Scientist: The target is the DUF397 domain-containing protein from Nocardia nova: MSDMQKVDVSVWFKSTFSDHGNACVEVRICDHEVLVRDSKYVGDVAAQPMIAVRASRWHEFLETVAGRGAGGKDGLPLIDYRNDGSVSLSAGTVTLTYTRPEWDAFRDGIEHNEFDSVPSAA

The starting nanobody, numbered sequentially, is: QVQLVESGGGLAKPGGSLRLSCVATGTTNPIIVSGWYRQAPGKDRELVAEIFSSGRTNYADSVKGRFTISRDDAKNAVYLQMSDLKSEDTAVYYCNIHVLHSENGVYYVSPYWGQGTRVTVSS

Colleague: All structures and outcomes here are computed predictions, untested by experiment.

Scientist: The first candidate changes the binder's histidine 98 to alanine and tyrosine 107 to tryptophan. His98 touches target Met50; Tyr107 meets target Ala52 and Arg54. Would this improve our hit?

Colleague: No, it's a predicted setback. Trp107 keeps those contacts, but Ala98 loses Met50, possibly the costlier change.

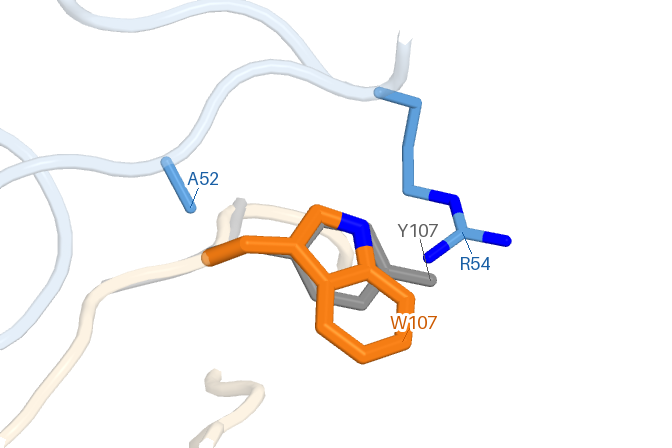
Tyrosine 107 to tryptophan beside target Ala52 and Arg54, with old side chains gray, new ones orange and target residues blue. Only one of the repeated predictions is pictured each time, with dashes for its possible hydrogen bonds; some don't hold up in repeat predictions, and the text doesn't count them.

Scientist: Do isoleucine 32 to alanine, serine 54 to asparagine and tyrosine 108 to leucine improve binding? The originals contact target Glu33 and Leu35, Asp31, and Gly92 and Val94, respectively.

Colleague: No, predicted binding is far worse, with no reliable docking. Shrinking two hydrophobic contacts may be responsible.

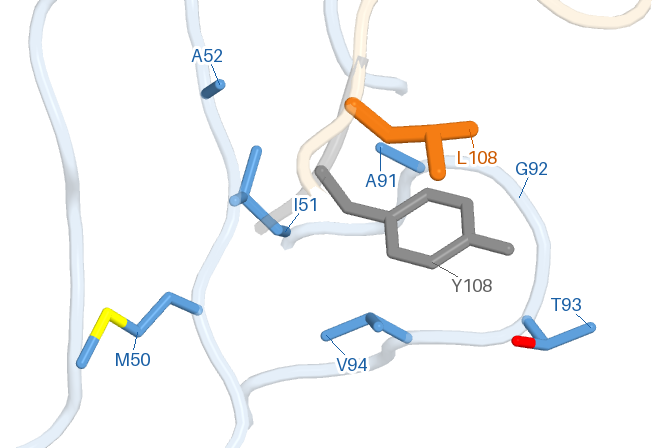
Tyrosine 108 to leucine near target Ala91, Gly92 and Val94.

Scientist: How do isoleucine 32 to threonine, glycine 105 to threonine and tyrosine 108 to alanine affect recognition? Ile32 and Tyr108 sit as before; Gly105 grazes target Gly75.

Colleague: Predicted recognition suffers badly, and placement is uncertain. Again, positions 32 and 108 both lose nonpolar surface, so their effects can't be separated.

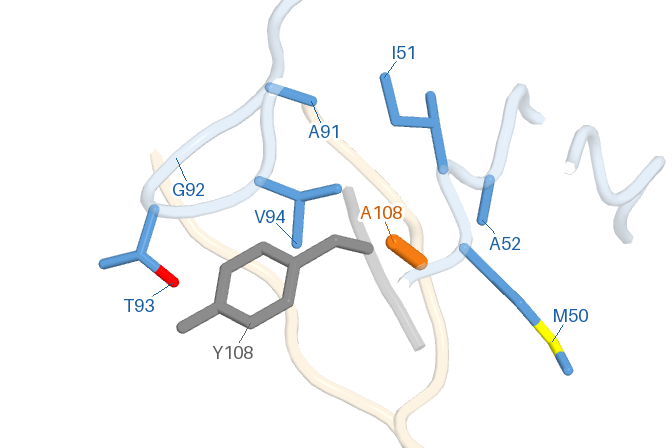
Tyrosine 108 to alanine, overlaid on the earlier design's pose, near target Gly92 and Val94.

Scientist: Would serine 54 to threonine, tyrosine 108 to phenylalanine and serine 110 to threonine improve our hit? Ser54 hydrogen-bonds to target Asp31, Tyr108 covers target Gly92 and Val94, and Ser110 has no consistent partner.

Colleague: Yes, a predicted improvement, and this becomes the running best. Thr54 still bonds to Asp31 and also touches target His32, Phe108 adds target Ala91, and Thr110 stays unengaged. An extra methyl at 54 and a ring without its hydroxyl at 108 may both fit more snugly.

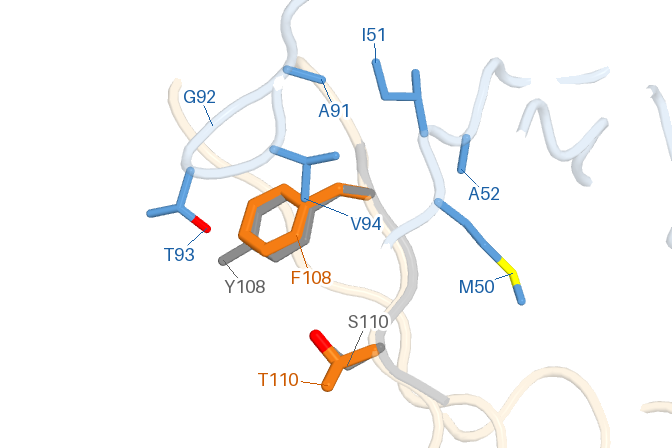
Tyrosine 108 to phenylalanine and serine 110 to threonine, with target Ala91, Gly92 and Val94.

Scientist: Do valine 109 to methionine and proline 111 to valine improve binding? Val109 touches target Leu35 and pairs backbones with target Met50; Pro111 meets target Ala47.

Colleague: No, predicted binding is much worse, without a dependable pose. A longer side chain at 109 might crowd the backbone pairing.

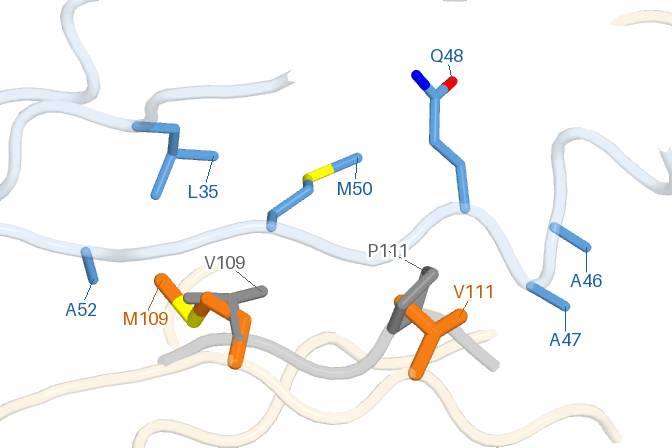
Valine 109 to methionine and proline 111 to valine, with target Leu35, Ala47 and Met50.

Scientist: What happens to recognition with glycine 105 to arginine, phenylalanine 108 to leucine and valine 109 to isoleucine? The originals lie by target Gly75, the Ala91 loop, and Leu35 and Met50, respectively.

Colleague: It suffers greatly in the prediction, and no convincing complex forms. Lost glycine flexibility, the missing ring or extra bulk at 109 could each contribute.

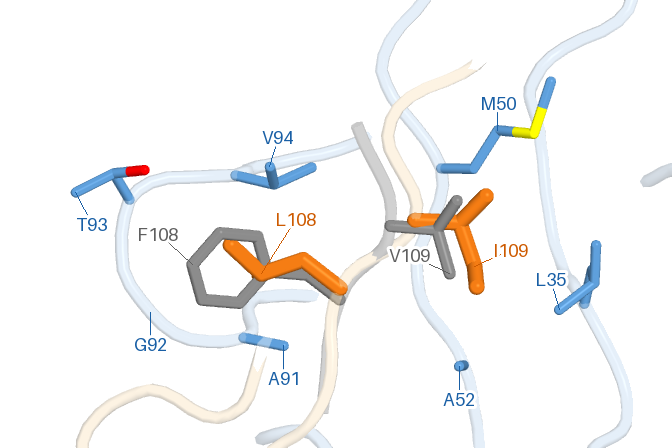
Phenylalanine 108 to leucine and valine 109 to isoleucine, with target Leu35, Met50 and Val94.

Scientist: Would phenylalanine 52 to leucine, valine 109 to alanine and proline 111 to serine improve our hit? Phe52 touches target Cys30, Val109 target Leu35 and Met50, and Pro111 target Ala47.

Colleague: Yes, a predicted improvement, and all three carry forward. Leu52 reaches target Cys30 and Asp31, Ala109 keeps the Met50 backbone bond, and Ser111 adds one to target Gln48. Serine has the backbone NH that proline lacks, which plausibly extends the strand pairing.

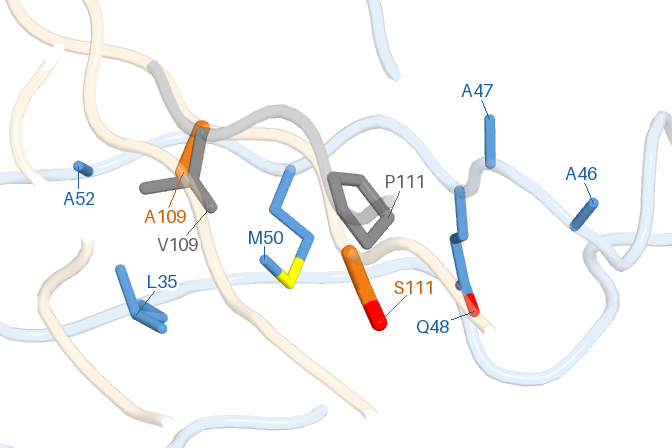
Valine 109 to alanine and proline 111 to serine, with target Gln48 and Met50.

Scientist: Do threonine 54 to serine, serine 111 to tyrosine and tyrosine 112 to isoleucine improve binding? The originals contact target Asp31 and His32, Gln48 and Met50, and Ala47, respectively.

Colleague: No, predicted binding is worse. Ser54 keeps Asp31 but loses His32, Tyr111 touches Gln48 without the backbone bond, and Ile112 leaves Ala47. The binder's Trp113 also loses its backbone bond to target Ala46, suggesting the pairing frays.

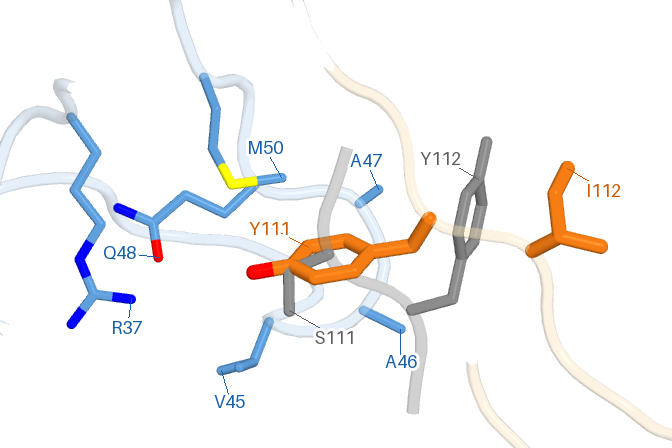
Serine 111 to tyrosine and tyrosine 112 to isoleucine, with target Ala46, Ala47 and Gln48.

Scientist: How is recognition affected by histidine 98 to arginine, phenylalanine 108 to methionine and serine 111 to methionine? His98 hydrogen-bonds to target Arg28 and touches Leu35 and Met50; Phe108 covers the target's Ala91 loop; Ser111 pairs with target Gln48.

Colleague: Predicted recognition falls sharply, leaving no trustworthy pose. Arg98 might repel target Arg28, though either methionine could also be responsible.

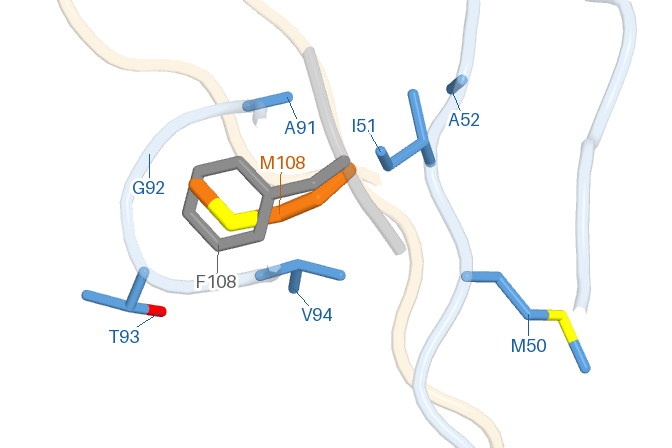
Phenylalanine 108 to methionine near target Ala91, Gly92 and Val94.

Scientist: Would isoleucine 32 to leucine, valine 33 to leucine and tyrosine 112 to alanine improve our hit? Ile32 touches target Glu33 and Leu35, Val33 target Arg28, and Tyr112 target Ala47.

Colleague: No, it's a large predicted setback. Both leucines keep those contacts, and Leu32 adds target Cys30, but Ala112 loses Ala47. Binder residues 54, 98 and 109 also shed contacts, so the interface may loosen broadly.

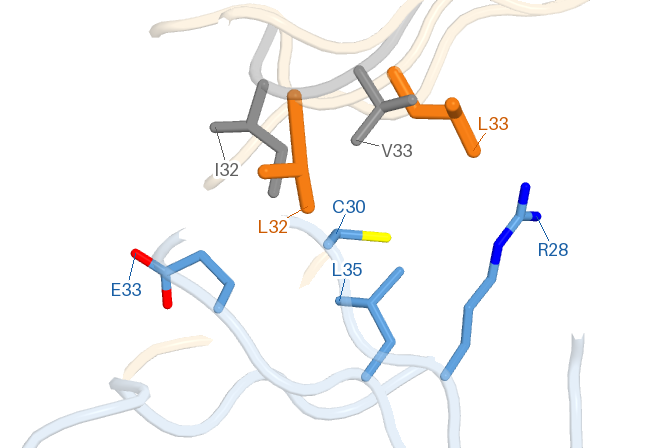
Isoleucine 32 to leucine and valine 33 to leucine, with target Arg28, Cys30, Glu33 and Leu35.

Scientist: Do leucine 100 to histidine, threonine 110 to tyrosine and tyrosine 112 to histidine improve binding? Leu100 rests against target Glu33, the others against target Ala47.

Colleague: No, the prediction is roughly neutral, so the running best stays. His100 hydrogen-bonds to Glu33, Tyr110 reaches target Pro49, Thr93 and Val94, and His112 keeps Ala47 while bonding to target Ala46. Losses elsewhere, including the binder's Trp113 backbone bond, may offset these gains.

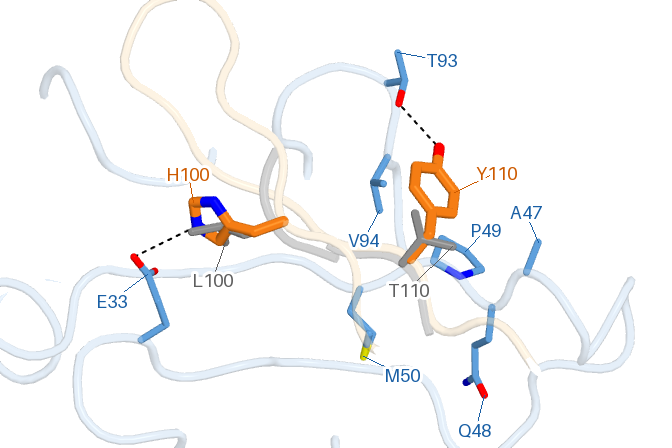
Threonine 110 to tyrosine and leucine 100 to histidine, with target Glu33, Pro49, Thr93 and Val94.

Scientist: What do leucine 100 to proline, glycine 105 to aspartate and tyrosine 107 to arginine do to recognition? Leu100 meets target Glu33, Gly105 skims target Gly75, and Tyr107 lies against target Ala52 and Arg54.

Colleague: Predicted recognition suffers severely, with no settled pose. Proline could distort the binder's CDR3 loop, and Arg107 would bring positive charge beside target Arg54.

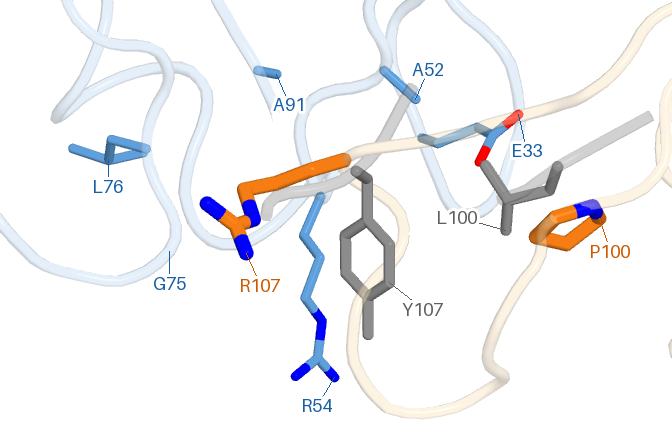
Tyrosine 107 to arginine and leucine 100 to proline, with target Glu33, Ala52 and Arg54.

Scientist: Would phenylalanine 108 to tyrosine, alanine 109 to glutamate and tyrosine 112 to valine improve our hit? The originals touch the target's Ala91 loop, Met50 and Ala47, respectively.

Colleague: No, a major predicted setback, without credible docking. The starting design accommodates Tyr108, so likelier causes are a charge beside hydrophobic Met50 or the lost ring at 112.

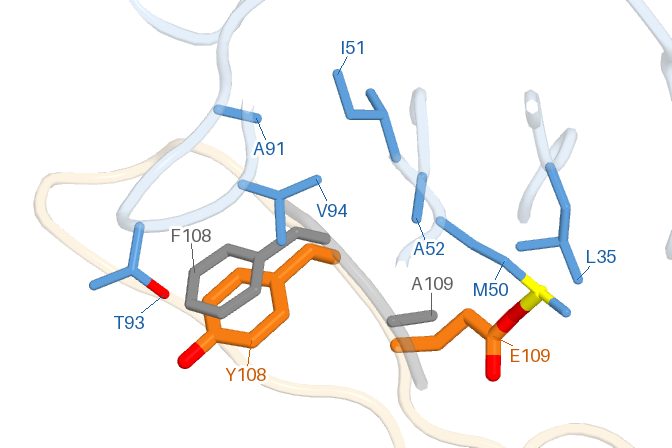
Phenylalanine 108 to tyrosine and alanine 109 to glutamate, with target Leu35, Met50 and Val94.

Scientist: Do valine 33 to leucine and asparagine 58 to isoleucine improve binding? Val33 touches target Arg28; Asn58 has no lasting contact.

Colleague: Yes, predicted binding improves, making this the running best. Leu33 spans target Arg28 and Cys30, and Ile58 reaches target Ser10. That added packing may outweigh the Met50 packing lost at binder positions 109 and 111. It also suggests that Leu33's earlier setback came from the accompanying replacements.

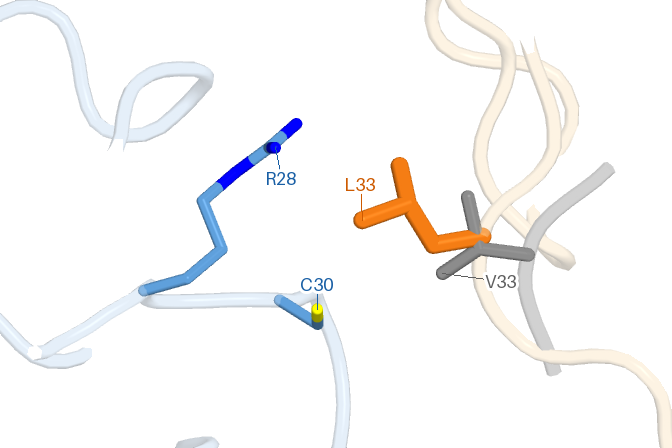
Valine 33 to leucine beside target Arg28 and Cys30.

Scientist: How does recognition respond to leucine 52 to proline, isoleucine 58 to methionine and phenylalanine 108 to arginine? Leu52 touches target Cys30 and Asp31, Ile58 target Ser10, and Phe108 target Ala91, Gly92 and Val94.

Colleague: It suffers heavily in the prediction, and placement is unreliable. Proline may disrupt the binder's CDR2, and arginine seems ill suited to that nonpolar patch.

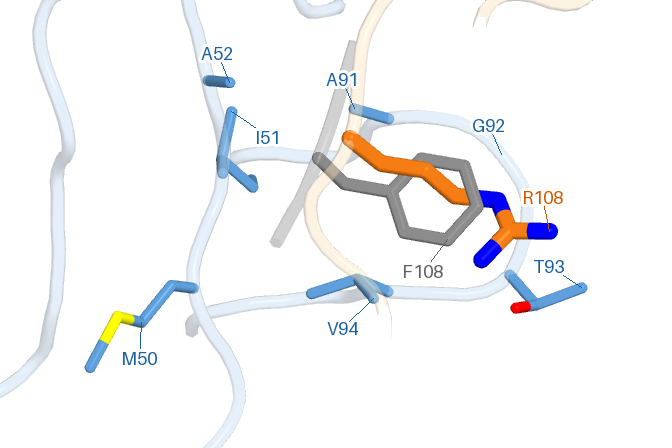
Phenylalanine 108 to arginine near target Ala91, Gly92 and Val94.

Scientist: Which design is best overall?

Colleague: The one carrying Leu33, Leu52, Thr54, Ile58, Phe108, Ala109, Thr110 and Ser111. It has a confidently modelled interface and is predicted to be far better than the start: QVQLVESGGGLAKPGGSLRLSCVATGTTNPIILSGWYRQAPGKDRELVAEILSTGRTIYADSVKGRFTISRDDAKNAVYLQMSDLKSEDTAVYYCNIHVLHSENGVYFATSYWGQGTRVTVSS

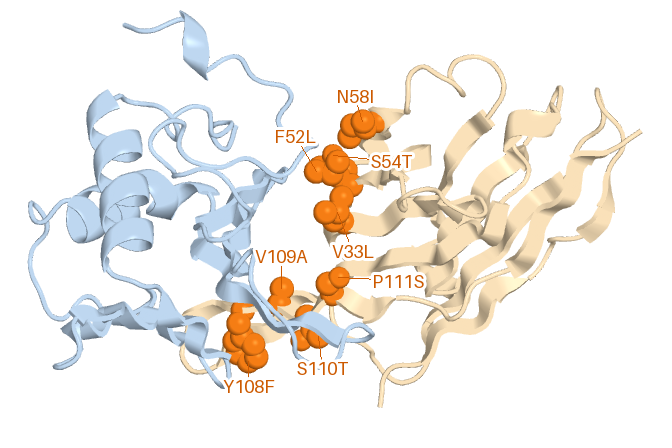
The final complex, with the target pale blue, the binder pale orange and side chains differing from the start as orange spheres.

Scientist: What does this target want from a binder?

Colleague: The predictions favor a backbone ladder, with binder residues 107, 109, 111 and 113 bonding to target Ala52, Met50, Gln48 and Ala46. Along it, they favor small side chains at 109 and 111 and rings at 107, 108 and 112, with Phe108 covering target Ala91, Gly92 and Val94.

Alongside, the binder's Ile32 and His98 meet target Leu35, leucines at 33 and 52 flank target Cys30, and Ile58 reaches target Ser10. Binder Glu50 forms a salt bridge with target Arg28, while binder Arg56 and Thr54 hold target Asp31.

Because replacements come in groups, individual effects remain inferences. Still, the predictions argue against losing those rings, putting bulk or charge at 109, enlarging 111, introducing proline at 52 or 100, and replacing Ile32, His98 or Gly105.